The binder, a nanobody, covers a surface of an ArsR family transcriptional regulator formed by two helical stretches and the neighbouring strands. The structures and binding effects described here may be plausible, but all are computed and none is measured.

Target sequence: MESDRTLSALGNDYNPDILRAADEPHSAQEFSEMLDIPIATCYRRIEELTSAGLLELHDRVLSDEHRRTNVYRREVDEILIRFDGQECNIQITERPEVKNKLDDVWRQIARD

Starting binder: QVQLVEYGGGSVQAGGYLRLSCVASGSIFGIILTGWYRQAPGKERELVASIAISGRTNYADSVKGRFTISRDNAKNTVYLQMNSLKPEDTAVYYCAALVIGPDGDPYWGQGTQVTVSS

Co-folded model of the target and the binder:
Amino acid sequence: MESDRTLSALGNDYNPDILRAADEPHSAQEFSEMLDIPIATCYRRIEELTSAGLLELHDRVLSDEHRRTNVYRREVDEILIRFDGQECNIQITERPEVKNKLDDVWRQIARD
Amino acid sequence: QVQLVEYGGGSVQAGGYLRLSCVASGSIFGIILTGWYRQAPGKERELVASIAISGRTNYADSVKGRFTISRDNAKNTVYLQMNSLKPEDTAVYYCAALVIGPDGDPYWGQGTQVTVSS
């Protein structure tokens, strides 16, 4: 279920740190360097967080090596976890919309 | 490695309906964004619709209100429901996917022809 995915993502090592760092967009390599996390772990964590809707592909940018690299940004401001007996309900407050660059991402892909 | 295969192309009359399917296989766990592109003869390839792993969707202005992208995770399939088809929708439709990893290059399907006649 969606609540299980969110709880699981929040419970994994590094994910809270990635979410805090993702206040601004960063690549997997940047998260790895900033947070001292092995790069393979960063890829797995980014997948978990994007699947849970907590992190979002924000843009594709040109790296120093002249290759396009994905950058990711935190999508949420607040996560409310409410327990009621054996049930767990999760309410997410999304960040105010900043202009999402997905249209630009897909246009770049078409030209690349 | 990811492989994408498109299904559901064909010929219909204007005002008709088609549903395209993009079935993903291989290392599909890492797919973060899937999209449909189209290319008509003599025109540049253009984005039609996309769906992120989060479920967020995006549409080209020319198809808003007529086309709907959706995903069935159990079948590893992304759909494009195309309603109220017009002759200008005639094109080869391609599925593309971005995957988490060191290489940001997309994977592409082989394409499926959609023809809308007057």
């Amino acid at each position: 279920m969606e609540s299980d995915r969110t709880l699981s993502a929040l419970g994994n090592d590094y994910n809270p740190d990635i979410l805090r760092a993702a206040d601004e967009p960063h690549s997997a390599q940047e998260f790895s360097e900033m947070l001292d996390i092995p790069i393979a772990t960063c890829y797995r964590r980014i997948e978990e967080l994007t699947s849970a809707g907590l992190l979002e592909l924000h843009d594709r940018v040109l790296s120093d090596e002249h290759r396009r690299t994905n950058v990711y940004r935190r999508e949420v401001d607040e996560i409310l976890i409410r327990f009621d007996g054996q049930e767990c309900n999760i309410q997410i407050t999304e960040r105010p919309e900043v202009k999402n660059k997905l249209d630009d991402v897909w246009r770049q892909i078409a030209r690349d | 490695q990811v492989q994408l295969v498109e299904y559901g192309g064909g010929s219909v009359q204007a005002g008709g309906y088609l549903r395209l399917s993009c079935v993903a296989s291989g290392s599909i766990f890492g797919i973060i964004l899937t999209g449909w592109y189209r290319q008509a003869p003599g025109k540049e390839r253009e984005l039609v619709a996309s769906i992120a792993i989060s479920g967020r969707t995006n549409y080209a202005d020319s198809v808003k209100g007529r086309f709907t992208i959706s995903r069935d995770n159990a079948k590893n399939t992304v759909y494009l429901q195309m309603n109220s088809l017009k002759p200008e929708d005639t094109a080869v439709y391609y599925c593309a996917a971005l995957v988490i990893g060191p290489d940001g290059d997309p994977y592409w399907g082989q394409g499926t022809q959609v023809t809308v006649s007057s």

Numbering runs sequentially along each chain, not by an antibody scheme. Residues belong to the binder unless labelled as the target's. Each step is compared with the working design, the best so far, and its mutations are dropped unless said to be kept.

## Step 1

N58 in CDR2 hydrogen-bonds to target D103, and L98 in CDR3 rests against target I109. Does N58→D with L98→F reduce binding?

Result: No, predicted binding holds. D58 loses the hydrogen bond, while F98 spreads across target L57, R60, V105, W106 and I109. The loss and gain may offset each other.

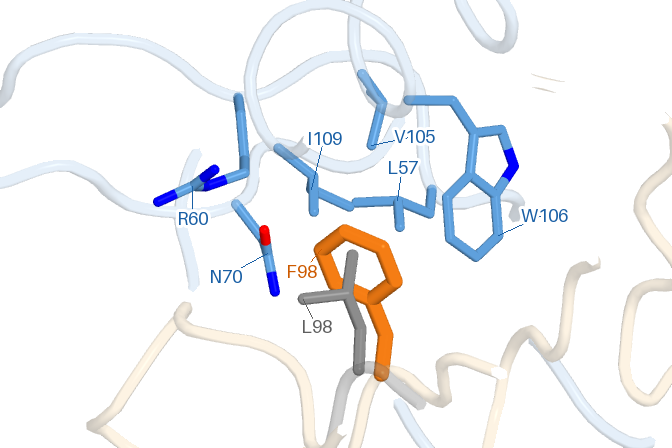
L98→F beside target L57, R60, W106 and I109, with the old side chain gray, the new one orange and target residues blue. The close-ups each come from a single predicted structure, whose polar contacts are dashed; the text follows the consensus of the predictions, so the two can differ.

## Step 2

L98 touches target I109, and the backbone of G104 in CDR3 hydrogen-bonds to target R60. Would L98→I with G104→R strengthen the grip?

Result: No, the predicted grip is far weaker. No reliable pose emerges. Arginine near target R60 could bring charge repulsion, but either mutation may be responsible.

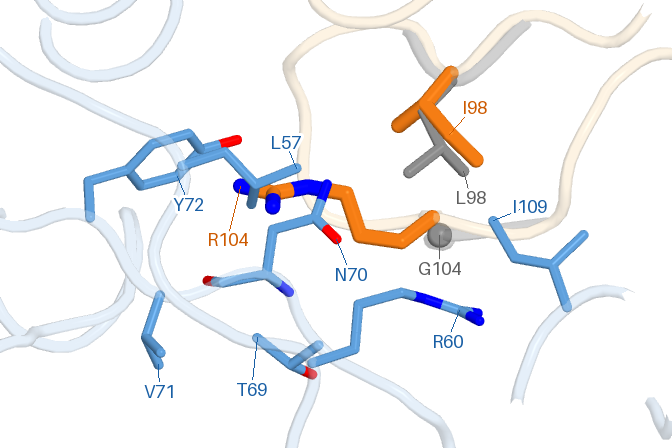
L98→I and G104→R laid onto the earlier pose, near target R60, N70 and I109.

## Step 3

F29 in CDR1 only grazes target E47. Does the F29→S variant bind more tightly or more loosely?

Result: Neither; it is predicted to bind about as well. Serine also grazes target E47, and L98 gains contact with target R60. The ring apparently contributes little here.

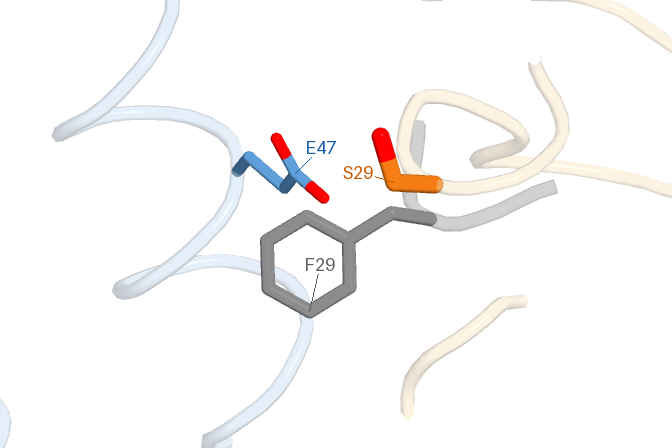
F29→S beside target E47.

## Step 4

I53 in CDR2 lies against target T50 and S51, and D103 in CDR3 forms a salt bridge with target R67. Does I53→S with D103→Y reduce binding?

Result: No, modelled binding holds. S53 makes only faint contact, and Y103 leans on target R67. New contacts, from I100 to target Y72 and between the backbones of G104 and target R68, may compensate.

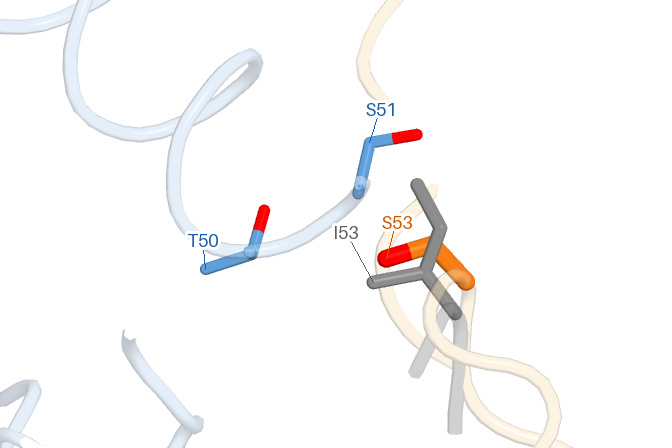
I53→S beside target T50 and S51.

## Step 5

S54 in CDR2 brushes target T50 and G53, and G101 in CDR3 brushes target Y43. Would S54→N with G101→R strengthen the grip?

Result: Yes, it strengthens predicted binding, and both mutations are kept. N54 stays peripheral, while R101 takes over from P102 against target Y43. V99 gains a backbone hydrogen bond to target N70, and L98 reaches target R60. Arginine's long side chain may suit the aromatic ring, though neither mutation is tested alone.

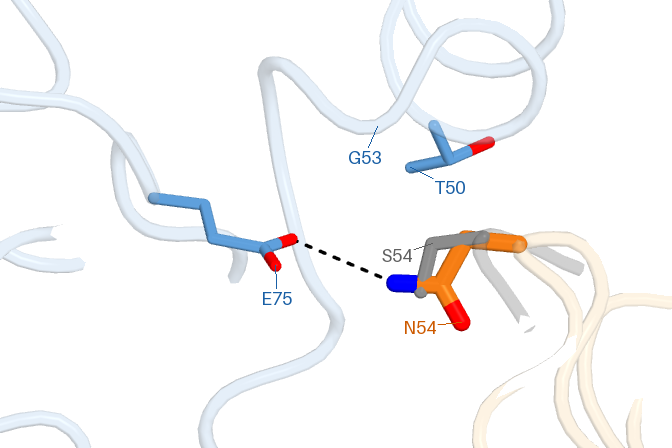
S54→N near target T50, G53 and E75.

## Step 6

L33 in CDR1 sits against target W106, and G104 bonds through its backbone to target R60. Does L33→P with G104→T bind more tightly or more loosely?

Result: More loosely, by prediction. T104 retains the bond, but P33 nearly loses target W106. Despite gains elsewhere, S50's hydrogen bond to that tryptophan and I53's contact with target S51 disappear. Poorer coverage of the tryptophan may contribute.

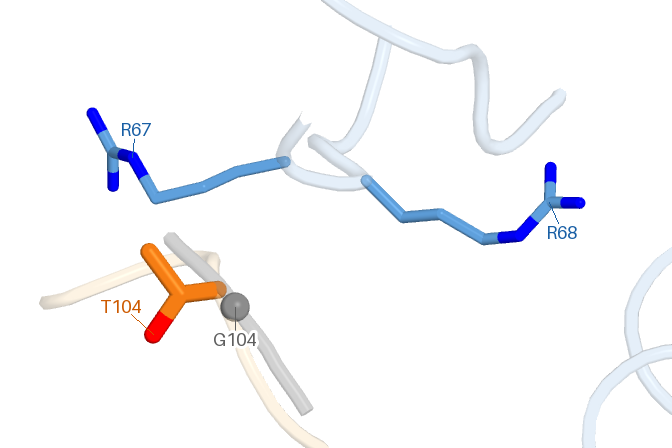
G104→T near target R67 and R68.

## Step 7

I100 in CDR3 nestles against target Y43, I46 and E47, and D103 now touches target T69. Does I100→P with D103→N reduce binding?

Result: Yes, it greatly reduces predicted binding. The complex cannot be modelled with confidence. Proline might distort the loop and cover less of the helix, but the lost charge could also matter.

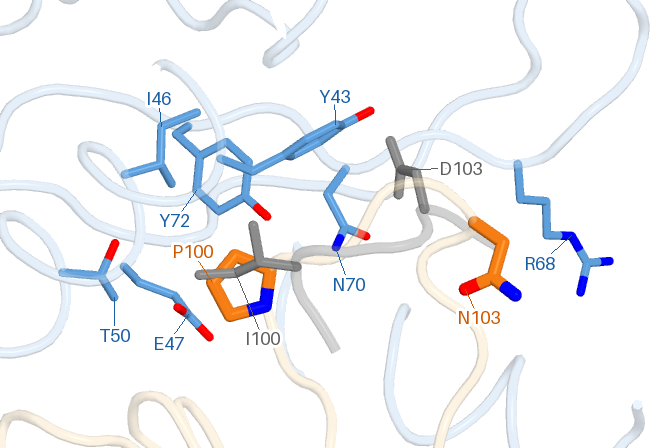
I100→P and D103→N near target Y43, I46, E47 and N70.

## Step 8

T34 in CDR1 has little contact with target W106, and V99's backbone hydrogen-bonds to target N70. Would T34→Y with V99→N strengthen the grip?

Result: No, it weakens the computed grip. The pose is uncertain, so contacts offer no explanation. Both residues may help shape their loops.

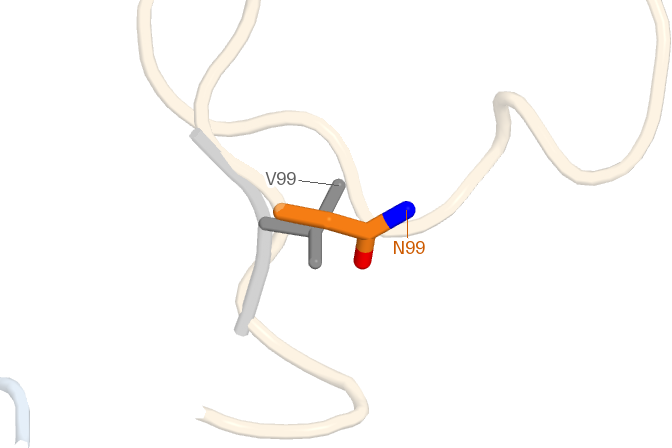
V99→N, with no target residue close enough to draw.

## Step 9

G35 in CDR1 scarcely meets target W106. Does G35→F bind more tightly or more loosely?

Result: Neither; predicted binding is similar. F35 reaches target I109, but Y37's packing and S50's hydrogen bond with target W106 are lost. The ring seems to trade one contact for others.

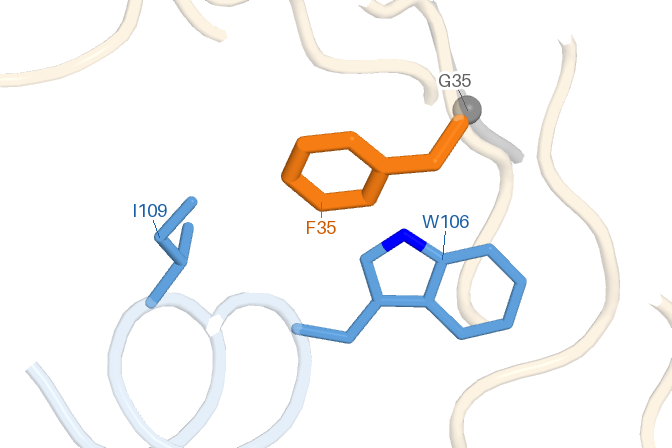
G35→F beside target W106 and I109.

## Step 10

F29 skims target E47, and I53 rests on target T50 and S51. Does F29→Y with I53→L reduce binding?

Result: No, it is expected to hold. Both conservative replacements reproduce the old contacts, which probably explains the unchanged outcome.

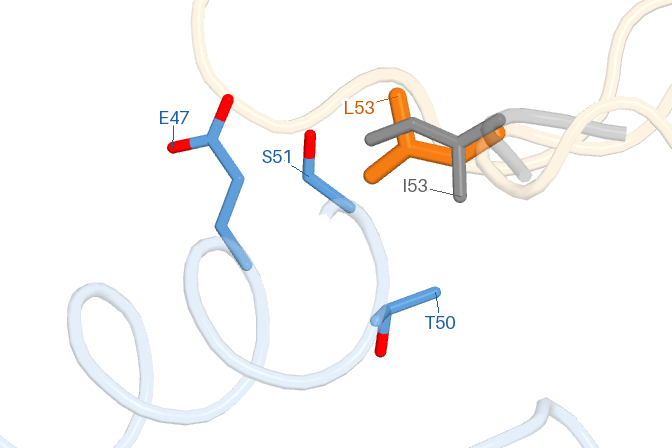
I53→L near target E47, T50 and S51.

## Step 11

N54 lightly touches target T50, G53 and E75. Would N54→R strengthen the grip?

Result: No, it weakens the predicted grip. No dependable pose is found, although nearby target glutamates might seem to invite arginine. Its bulk may fit poorly where serine and asparagine are accommodated.

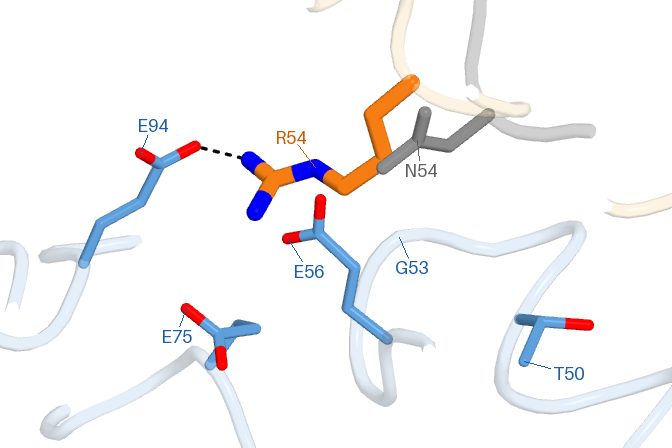
N54→R near target E56, E75 and E94.

## Step 12

D103 rests against target T69. Does D103→G bind more tightly or more loosely?

Result: More loosely, in the prediction, and the placement is unreliable. Glycine removes the side chain and may leave the loop too flexible. Tyrosine was tolerated in step 4, so charge need not be the explanation.

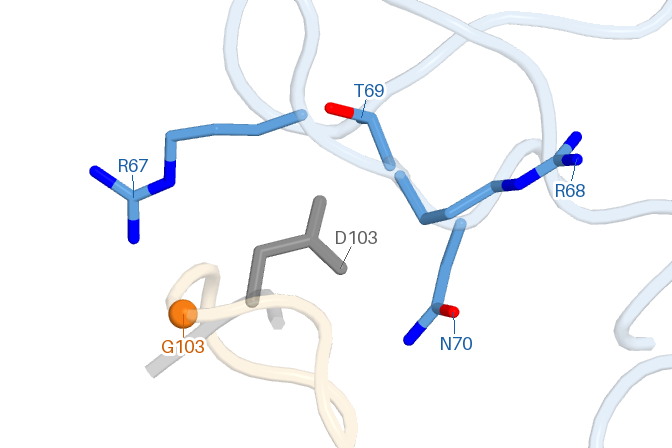
D103→G laid onto the earlier pose, near target R67, T69 and N70.

## Step 13

F29 lies at the fringe of target E47, and D103 contacts target T69. Does F29→R with D103→T reduce binding?

Result: Yes, predicted binding falls sharply, with no trustworthy pose. Position 29 has accepted other replacements, which casts suspicion on T103 without clearing R29.

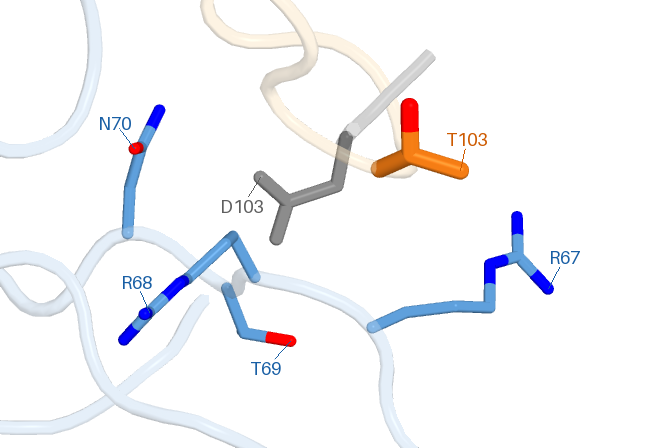
D103→T near target R67, T69 and N70.

## Step 14

R101 lies against target Y43, and G104 makes its backbone bond to target R60. Would R101→L with G104→V strengthen the grip?

Result: No, the modelled grip weakens and the pose is doubtful. Every replacement of G104 accompanies a predicted loss, suggesting that the loop needs glycine's flexibility, though each comes with another mutation.

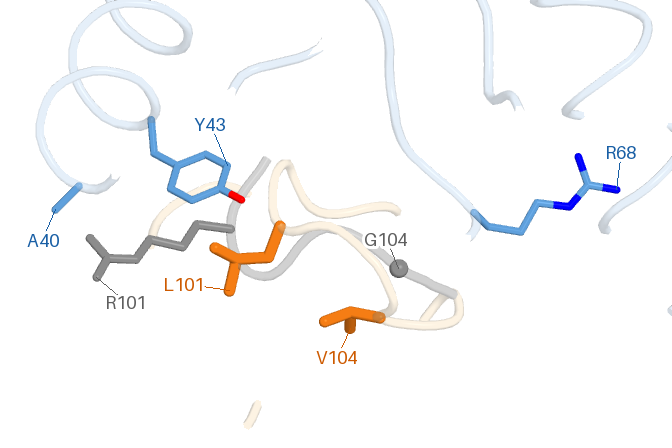
R101→L and G104→V near target A40, Y43 and R68.

## Step 15

S50 in CDR2 both touches and hydrogen-bonds to target W106. Does S50→G bind more tightly or more loosely?

Result: Far more tightly, by prediction, and G50 is kept. Glycine hardly touches target W106, but N58 now lies against it, L33 reaches target L57, and R56 forms a salt bridge with target E75. Removing the side chain probably lets the tryptophan settle in, which outweighs the lost bond.

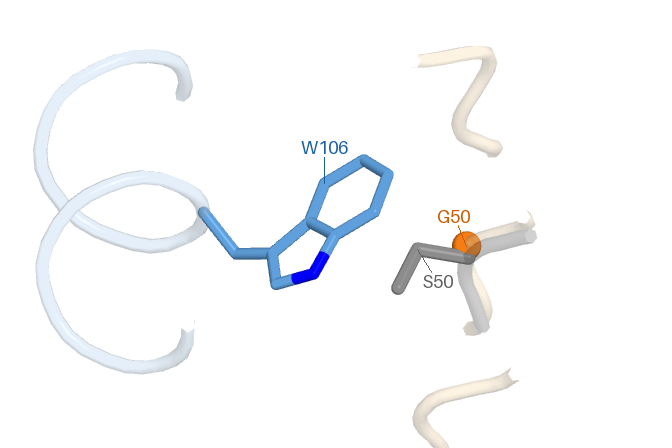
S50→G beside target W106.

## Step 16

I32 in CDR1 touches target L57, while N58 hydrogen-bonds to target D103 and rests on target W106. Does I32→L with N58→S reduce binding?

Result: No, it increases predicted binding, and both mutations are kept. L32 spans target T50, L57 and Y72, and S58 preserves both of asparagine's interactions. Leucine's shape may fill this largely nonpolar patch better, although its effect is not isolated.

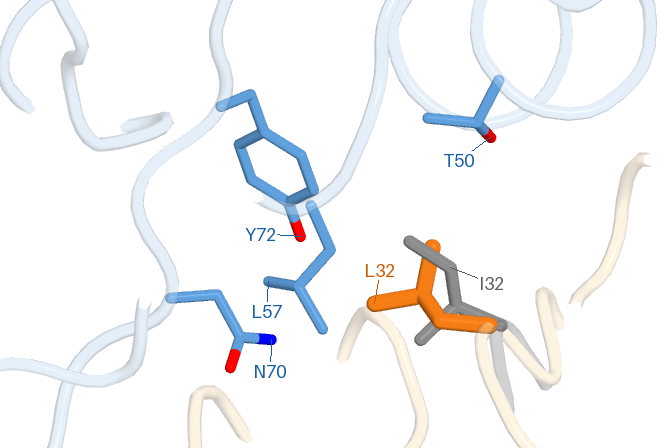
I32→L among target T50, L57, N70 and Y72.

## Step 17

G35 makes only slight contact with target W106, and L98 lies against target R60 and I109. Would G35→L with L98→A strengthen the grip?

Result: No, the predicted grip is much weaker, and no convincing pose remains. Phenylalanine was tolerated at each position in earlier designs, so lost packing at 98 seems likelier than bulk alone at 35.

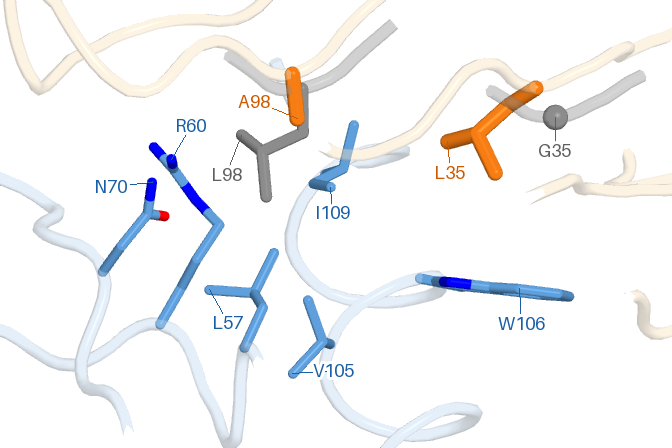
G35→L and L98→A near target R60, W106 and I109.

## What this target wants

The best design is the one from step 16, carrying I32→L, S50→G, S54→N, N58→S and G101→R. Its modelled interface is confident, and it is predicted to bind far better than the starting binder.

Final binder: QVQLVEYGGGSVQAGGYLRLSCVASGSIFGILLTGWYRQAPGKERELVAGIAINGRTSYADSVKGRFTISRDNAKNTVYLQMNSLKPEDTAVYYCAALVIRPDGDPYWGQGTQVTVSS

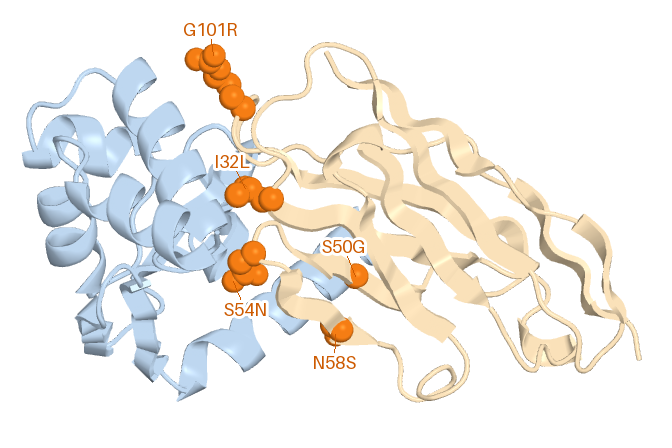
The final complex, with the target pale blue, the binder pale orange and the changed side chains as orange spheres.

The predictions favor a largely nonpolar cradle for target W106, built from L33, Y37, L47 and A52, with glycine at 50 leaving room. That glycine is the only gain traced to a single mutation. Small, polar S58 borders the cradle and hydrogen-bonds to target D103. Y37, L98, P106 and W108 cover target I109, while R45 bonds to the target backbone just beyond.

On the other helix and the strands, they favor leucine at 32 against target T50, L57 and Y72, isoleucine at 100 and arginine at 101 against target Y43, and R56 paired with target glutamates. V99, D103 and G104 fasten CDR3 through hydrogen bonds to target N70 and R60. Positions 29 and 53 appear more forgiving.

The predictions argue against arginine at 54 and glycine at 103. Less certainly, because the mutations come in pairs, they also discourage proline at 33 or 100, alanine or isoleucine at 98, asparagine or threonine at 103, and any replacement of G104.